# Editing a minibinder against an Allisonella winged helix protein

The target is a winged helix-turn-helix domain-containing protein from Allisonella, possibly a single domain of it: MKTKQEQLYDLLCGDPHISNNEAAELLNISPGCARATKHKLAKKGLIKIVSPQEVEILEPYPETEPAGGTTLLKMEIYAEMVQTYMEDFREQTTFQDRLTVGREIRRVLDHM

The starting design is an 82-residue minibinder: SLVDELLDEVVVVLIMAMMDALESGEAPLSHAEYRRAVKKKIKDADKLSPKERKVFDKEVNSLITKTIKIAKILAARKKAKQ

Modelled complex:
Amino acid sequence: MKTKQEQLYDLLCGDPHISNNEAAELLNISPGCARATKHKLAKKGLIKIVSPQEVEILEPYPETEPAGGTTLLKMEIYAEMVQTYMEDFREQTTFQDRLTVGREIRRVLDHM
Amino acid sequence: SLVDELLDEVVVVLIMAMMDALESGEAPLSHAEYRRAVKKKIKDADKLSPKERKVFDKEVNSLITKTIKIAKILAARKKAKQ
């Protein structure tokens, strides 16, 4: 279950120009709470507030509950798969062939 | 769909940026640096409808987050082998 802070972060990633009123409506919180939560994200260094209607995403949201060693092993396997595809990617000479390898990498990332 | 096609191109951009950073030995790229690279290279995103653009932006940020996770693992592996 995502906290309101993480839910706001996700909304800002999807729409960096979302207003406090719109975010508040989507999250079922007050506009004041939405504003305060945005400032908490900025204080943590996860976003930069560029203007009242624009943020820049700076850092990924910290994971809330990855499984222990099993999750780390999965991530190591995914990293090795991506590294192998990167070697293939480097050898391609056309954009279309690079795009084909990129699709395989995207499939790996989608499983993460 | 146009969104899916653009996301495949986004992955190409992210992977090239990651490869360059790993090979040069430079500091890992930030989320903002990856996003700037995507914005610079993926101009056809301006053709998306407002609804499609929201989906695209959300997926781009997810892909960047996952790329950063992979980059940290690969950088750590490279350092351990030195």

The site is mostly helical. Binder helix 1 lies across the target's nonpolar M86, F89, F95, L99 and I105, with arginines R90, R103 and R106 alongside. Helix 4 covers the target's M75, A79, V82, L109 and M112, and helix 2 reaches its I57 and P60.

All structures and binding effects described here are computed, and none is measured. Each round edits the template, the best design so far, and is compared with it.

## 1. E23D

E23D ranks higher and becomes the template. Both side chains, on helix 1, form a salt bridge with the target's R90. Aspartate is shorter and may hold that charge pair with less flexibility, though the contacts alone do not explain the gain.

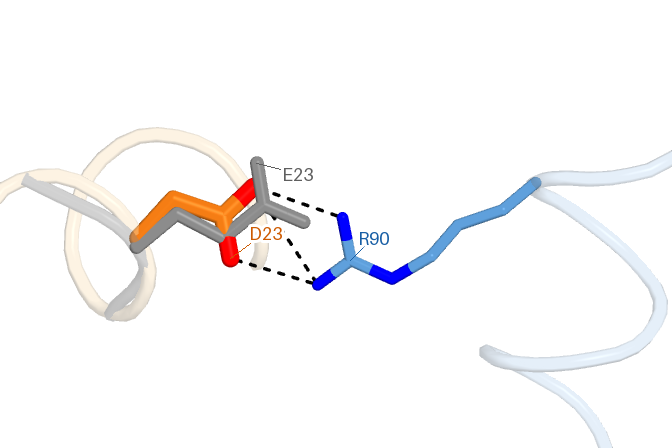
E23D by target R90, with the old binder overlaid on the new pose (old side chain gray, new orange, target residues blue). These views use one predicted model apiece and draw its polar contacts as dashes; the text goes by what most predictions agree on, which may be fewer bonds.

## 2. L7F

L7F leaves computed binding about level and is not kept. On helix 1, phenylalanine rests against the target's R106 as leucine does, so the ring finds no new partner. Elsewhere, binder E59 comes close to the like-charged target D110.

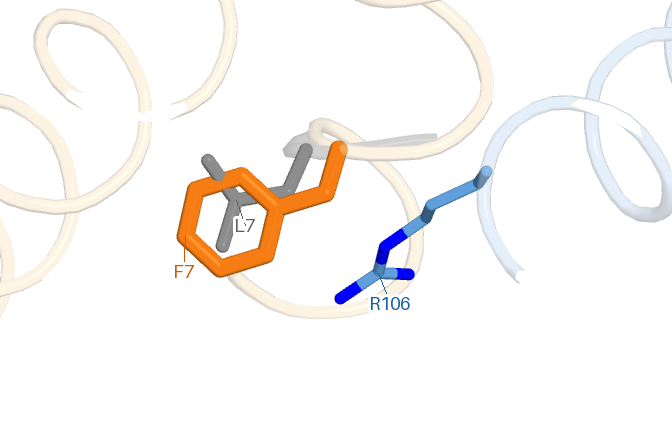
L7F beside target R106.

## 3. I15V

Predicted affinity increases with I15V, which joins the template. Isoleucine at this helix 1 position contacts the target's I105, while valine contacts both I105 and F89. The smaller side chain probably lets the helix settle better against this nonpolar patch.

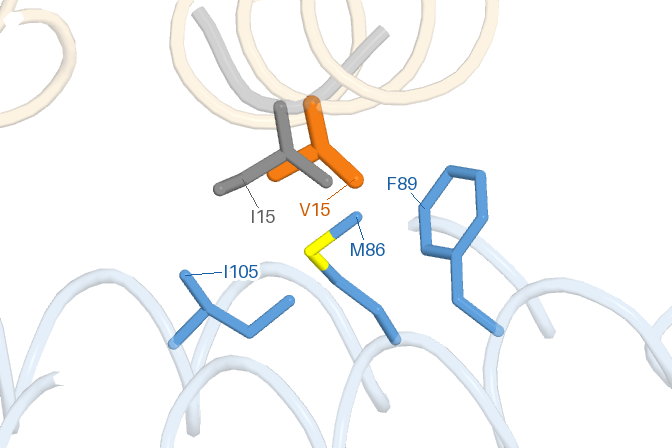
I15V with target M86, F89 and I105.

## 4. R35Q

R35Q ranks about the same, so the template stands. Arginine on helix 2 donates a hydrogen bond to the backbone of target C13, whereas glutamine makes no lasting contact. That bond appears to contribute little.

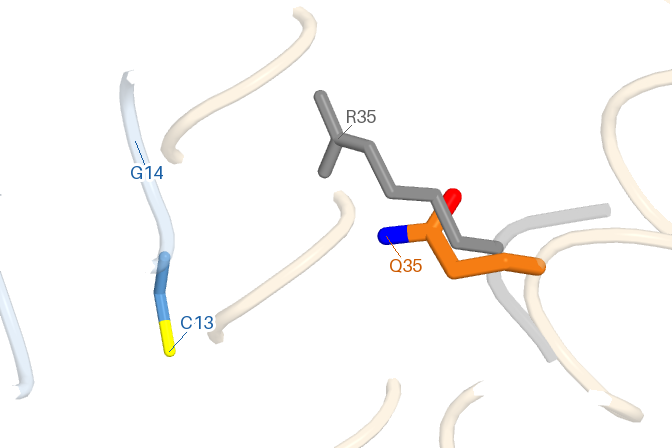
R35Q near target C13 and G14.

## 5. K69S

K69S is expected to make little difference and is set aside. The helix 4 lysine lies against the target's E63, M75 and M112 and forms a salt bridge with E63. Serine only grazes the methionines, suggesting that both the charge and the long chain are dispensable.

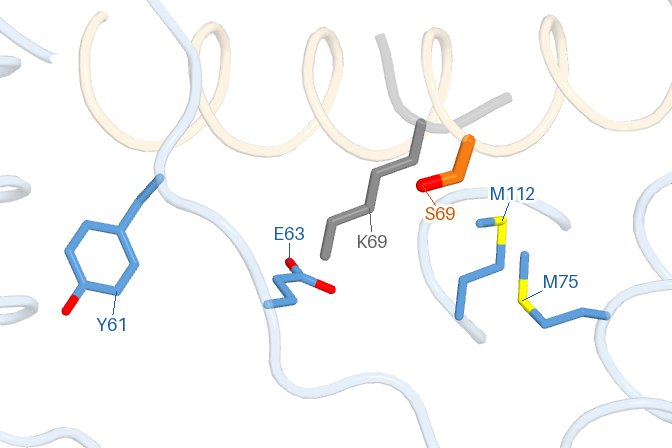
K69S with target Y61, E63, M75 and M112.

## 6. D57P

Computed binding hardly moves with D57P, and the template is unchanged. Aspartate and proline both sit against the target's G14 from helix 4. A salt bridge appears between binder R36 and target E56, without evident net benefit.

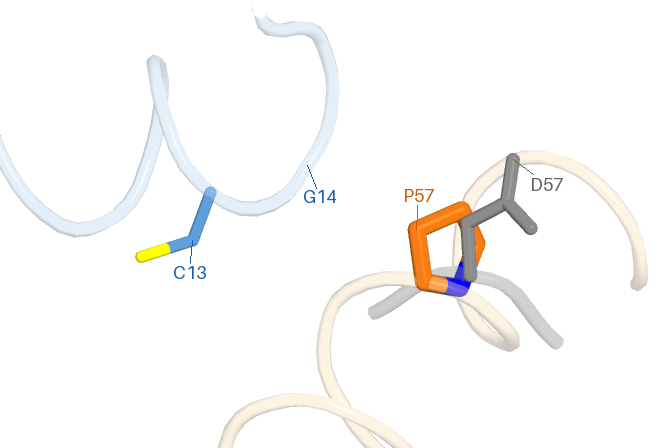
D57P near target C13 and G14.

## 7. V15M

V15M sharply decreases predicted affinity and is discarded. Methionine keeps target I105 but trades F89 for M86. Along helix 1, V11, V12 and M16 gain contacts with target L109, R98 and M86, respectively. However, binder D4 loses its backbone hydrogen bond with R106, D8 its salt bridge with R103, and E9 its contact with F95. The longer side chain probably shifts the helix, consistent with valine also outranking isoleucine.

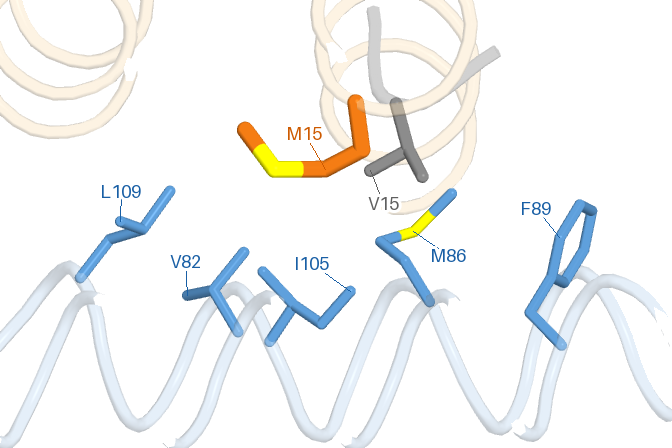
V15M among target V82, M86, F89, I105 and L109.

## 8. D8W

D8W ranks far lower and is dropped. The helix 1 aspartate forms salt bridges with the target's R103 and R106. With tryptophan, the binder cannot be placed reliably, so its contacts are unknown. Lost charge pairing and added bulk are both plausible causes.

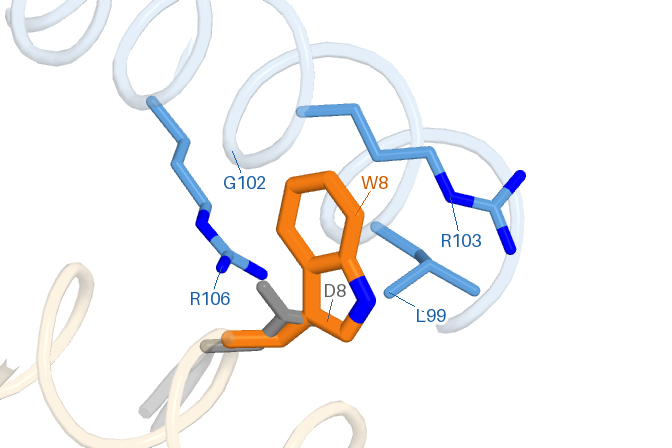
D8W with target L99, G102, R103 and R106.

## 9. M16E/R35Q

Computed binding goes up with M16E/R35Q, and both edits enter the template. On helix 1, glutamate preserves methionine's contact with target F89 and adds a salt bridge with R98. Q35 again gives up the hydrogen bond to target C13. Because R35Q alone changes little on the same template, M16E is the likely source of the gain, pairing a nonpolar stem with a charged tip.

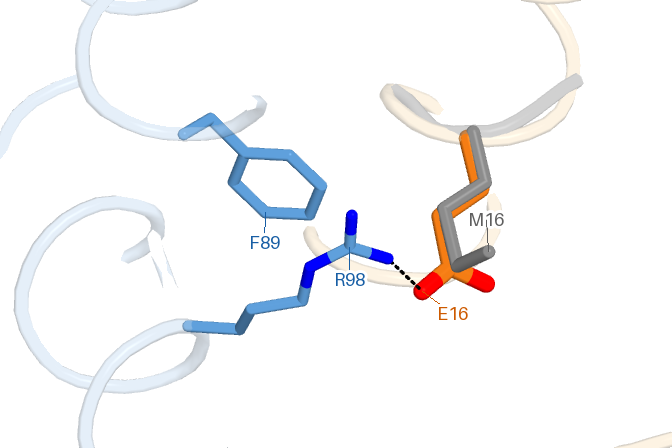
M16E with target F89 and R98.

## 10. T65K

With T65K, predicted affinity holds roughly steady, and the edit is not adopted. Threonine on helix 4 lies against the target's P60, while lysine merely brushes its Y9. Binder I68 also loses P60, so packing on this loop seems to matter little.

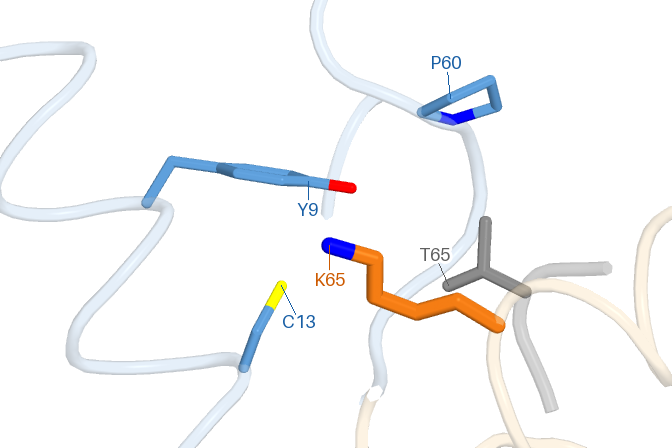
T65K with target Y9, C13 and P60.

## 11. V60A

V60A ranks level with the template, which stays in place. Neither side chain at this helix 4 position touches the target consistently, so trimming it probably costs the interface nothing.

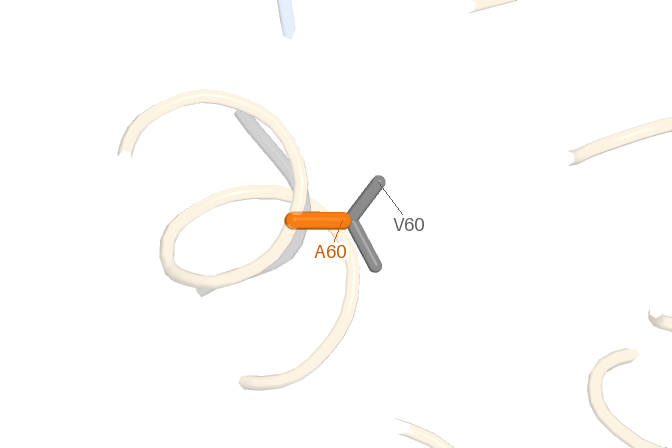
V60A, with no target residue near enough to draw.

## 12. K69M

K69M is expected neither to help nor to hurt, and lysine remains. Methionine gives up the salt bridge with target E63, keeps M112 and picks up M75. A nonpolar chain seems to serve about as well here as a charged one.

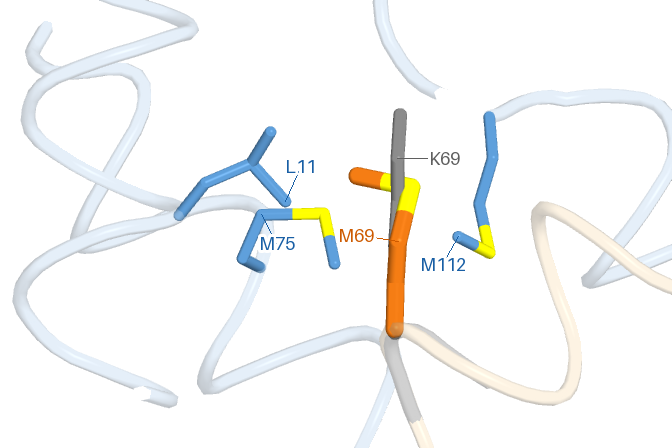
K69M with target L11, M75 and M112, with the old binder overlaid on the new pose.

## 13. I70Y

Computed binding drops steeply with I70Y, which is not retained. The helix 4 isoleucine nestles among the target's Y78, A79, V82 and M112. The tyrosine variant yields no trustworthy binding arrangement. Its large ring and polar hydroxyl are probably a poor fit for this hydrophobic pocket.

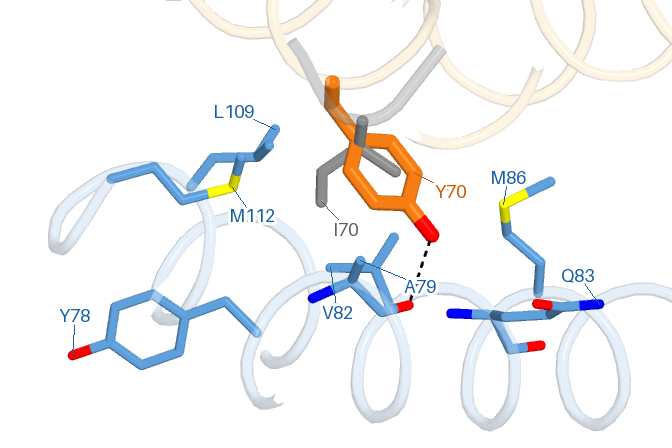
I70Y with target Y78, A79, V82, Q83, M86, L109 and M112.

## 14. D23Q

D23Q is expected to hurt badly, so aspartate stays. The salt bridge with target R90 gives way to a glancing contact, and binder R77 loses a hydrogen bond to target Q83. Glutamine is close in size to the original glutamate, which points to the missing negative charge as the cause.

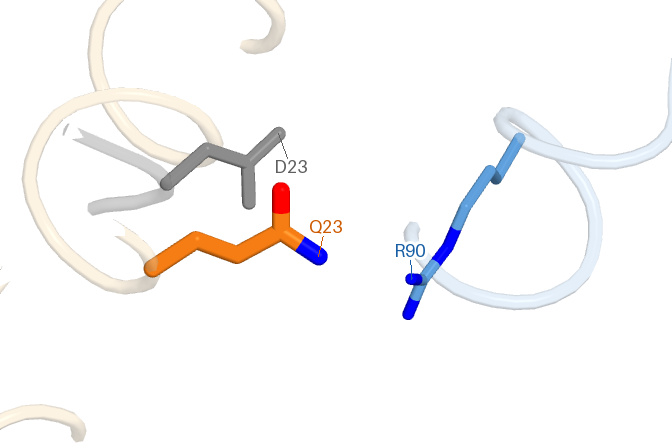
D23Q beside target R90.

## 15. E16F

Predicted affinity decreases with E16F, and the template keeps glutamate. Phenylalanine touches both F89 and R98 of the target but cannot form the salt bridge. As in round 9, charge pairing with R98 appears to be worth more than nonpolar packing alone.

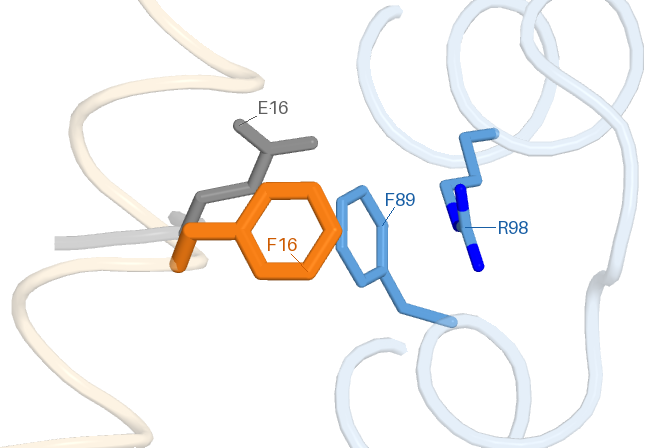
E16F with target F89 and R98.

## 16. N61T

N61T has little effect on computed binding and is not carried forward. Threonine on helix 4 still touches the target's C13 but lacks asparagine's hydrogen bond to its backbone. Like the bond from binder R35, this one seems optional.

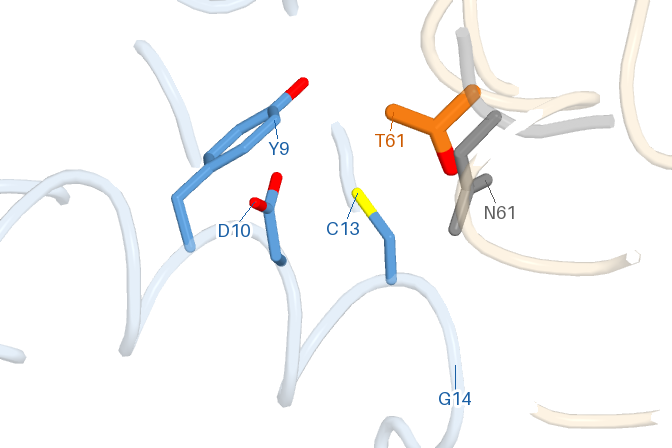
N61T with target Y9, D10, C13 and G14.

## 17. K69I

K69I ranks about even, leaving the template as it is. Isoleucine retains target M112 and loses the E63 salt bridge. Binder N61 also stops packing against target C13, and binder R77 loses its hydrogen bond to target Q83. Together with serine and methionine, this suggests a tolerant position.

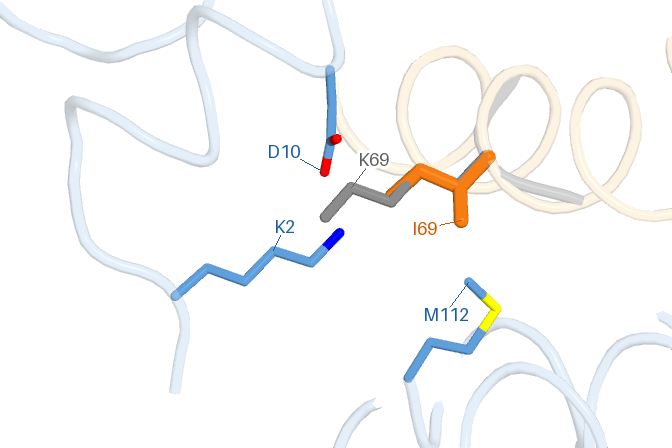
K69I with target K2, D10 and M112, with the old binder overlaid on the new pose.

## 18. E9W

E9W ranks much lower and is not kept. Both side chains, on helix 1, lie against the target's F95. The hydrogen bond from binder R77 to target Q83 disappears, but it also does so in round 17 without penalty. The contacts therefore leave the drop unexplained, although bulk or the loss of an acid facing an arginine-rich surface may contribute.

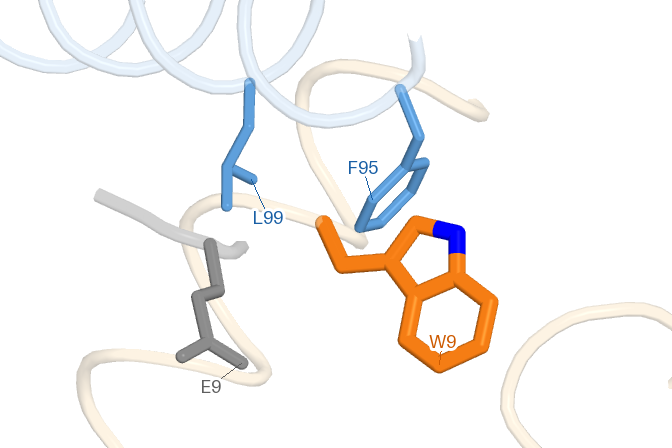
E9W with target F95 and L99.

## The resulting design

The best design is the round 9 template, carrying I15V/M16E/E23D/R35Q. It ranks far higher than the start, and its interface is predicted with confidence.

Its sequence is: SLVDELLDEVVVVLVEAMMDALDSGEAPLSHAEYQRAVKKKIKDADKLSPKERKVFDKEVNSLITKTIKIAKILAARKKAKQ

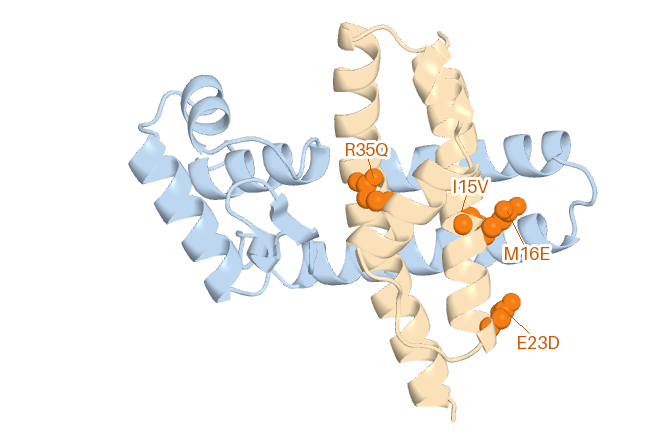
The whole final complex, with the target pale blue, the binder pale orange and side chains that differ from the start as orange spheres.

## What the target wants

The predictions favor a helix 1 that offers acids to the target's arginines: D8 to R103 and R106, E16 to R98, and D23 to R90, where aspartate outranks glutamate. They also favor compact nonpolar side chains, with V15 against target F89 and I105, and I70 on helix 4 in the pocket formed by target Y78, A79, V82 and M112.

Binder D4, V11, V12, M18, M19, L63, K66, I73 and L74 complete much of the modelled interface, but their importance is untested. Positions 7, 35, 57, 60, 61, 65 and 69 tolerate the edits tried, even where a hydrogen bond or salt bridge is lost.

The changes to avoid, on these predictions, are removing the acids at binder positions 8, 16 and 23, lengthening the side chain at 15, and placing large aromatic rings at 8, 9, 16 or 70.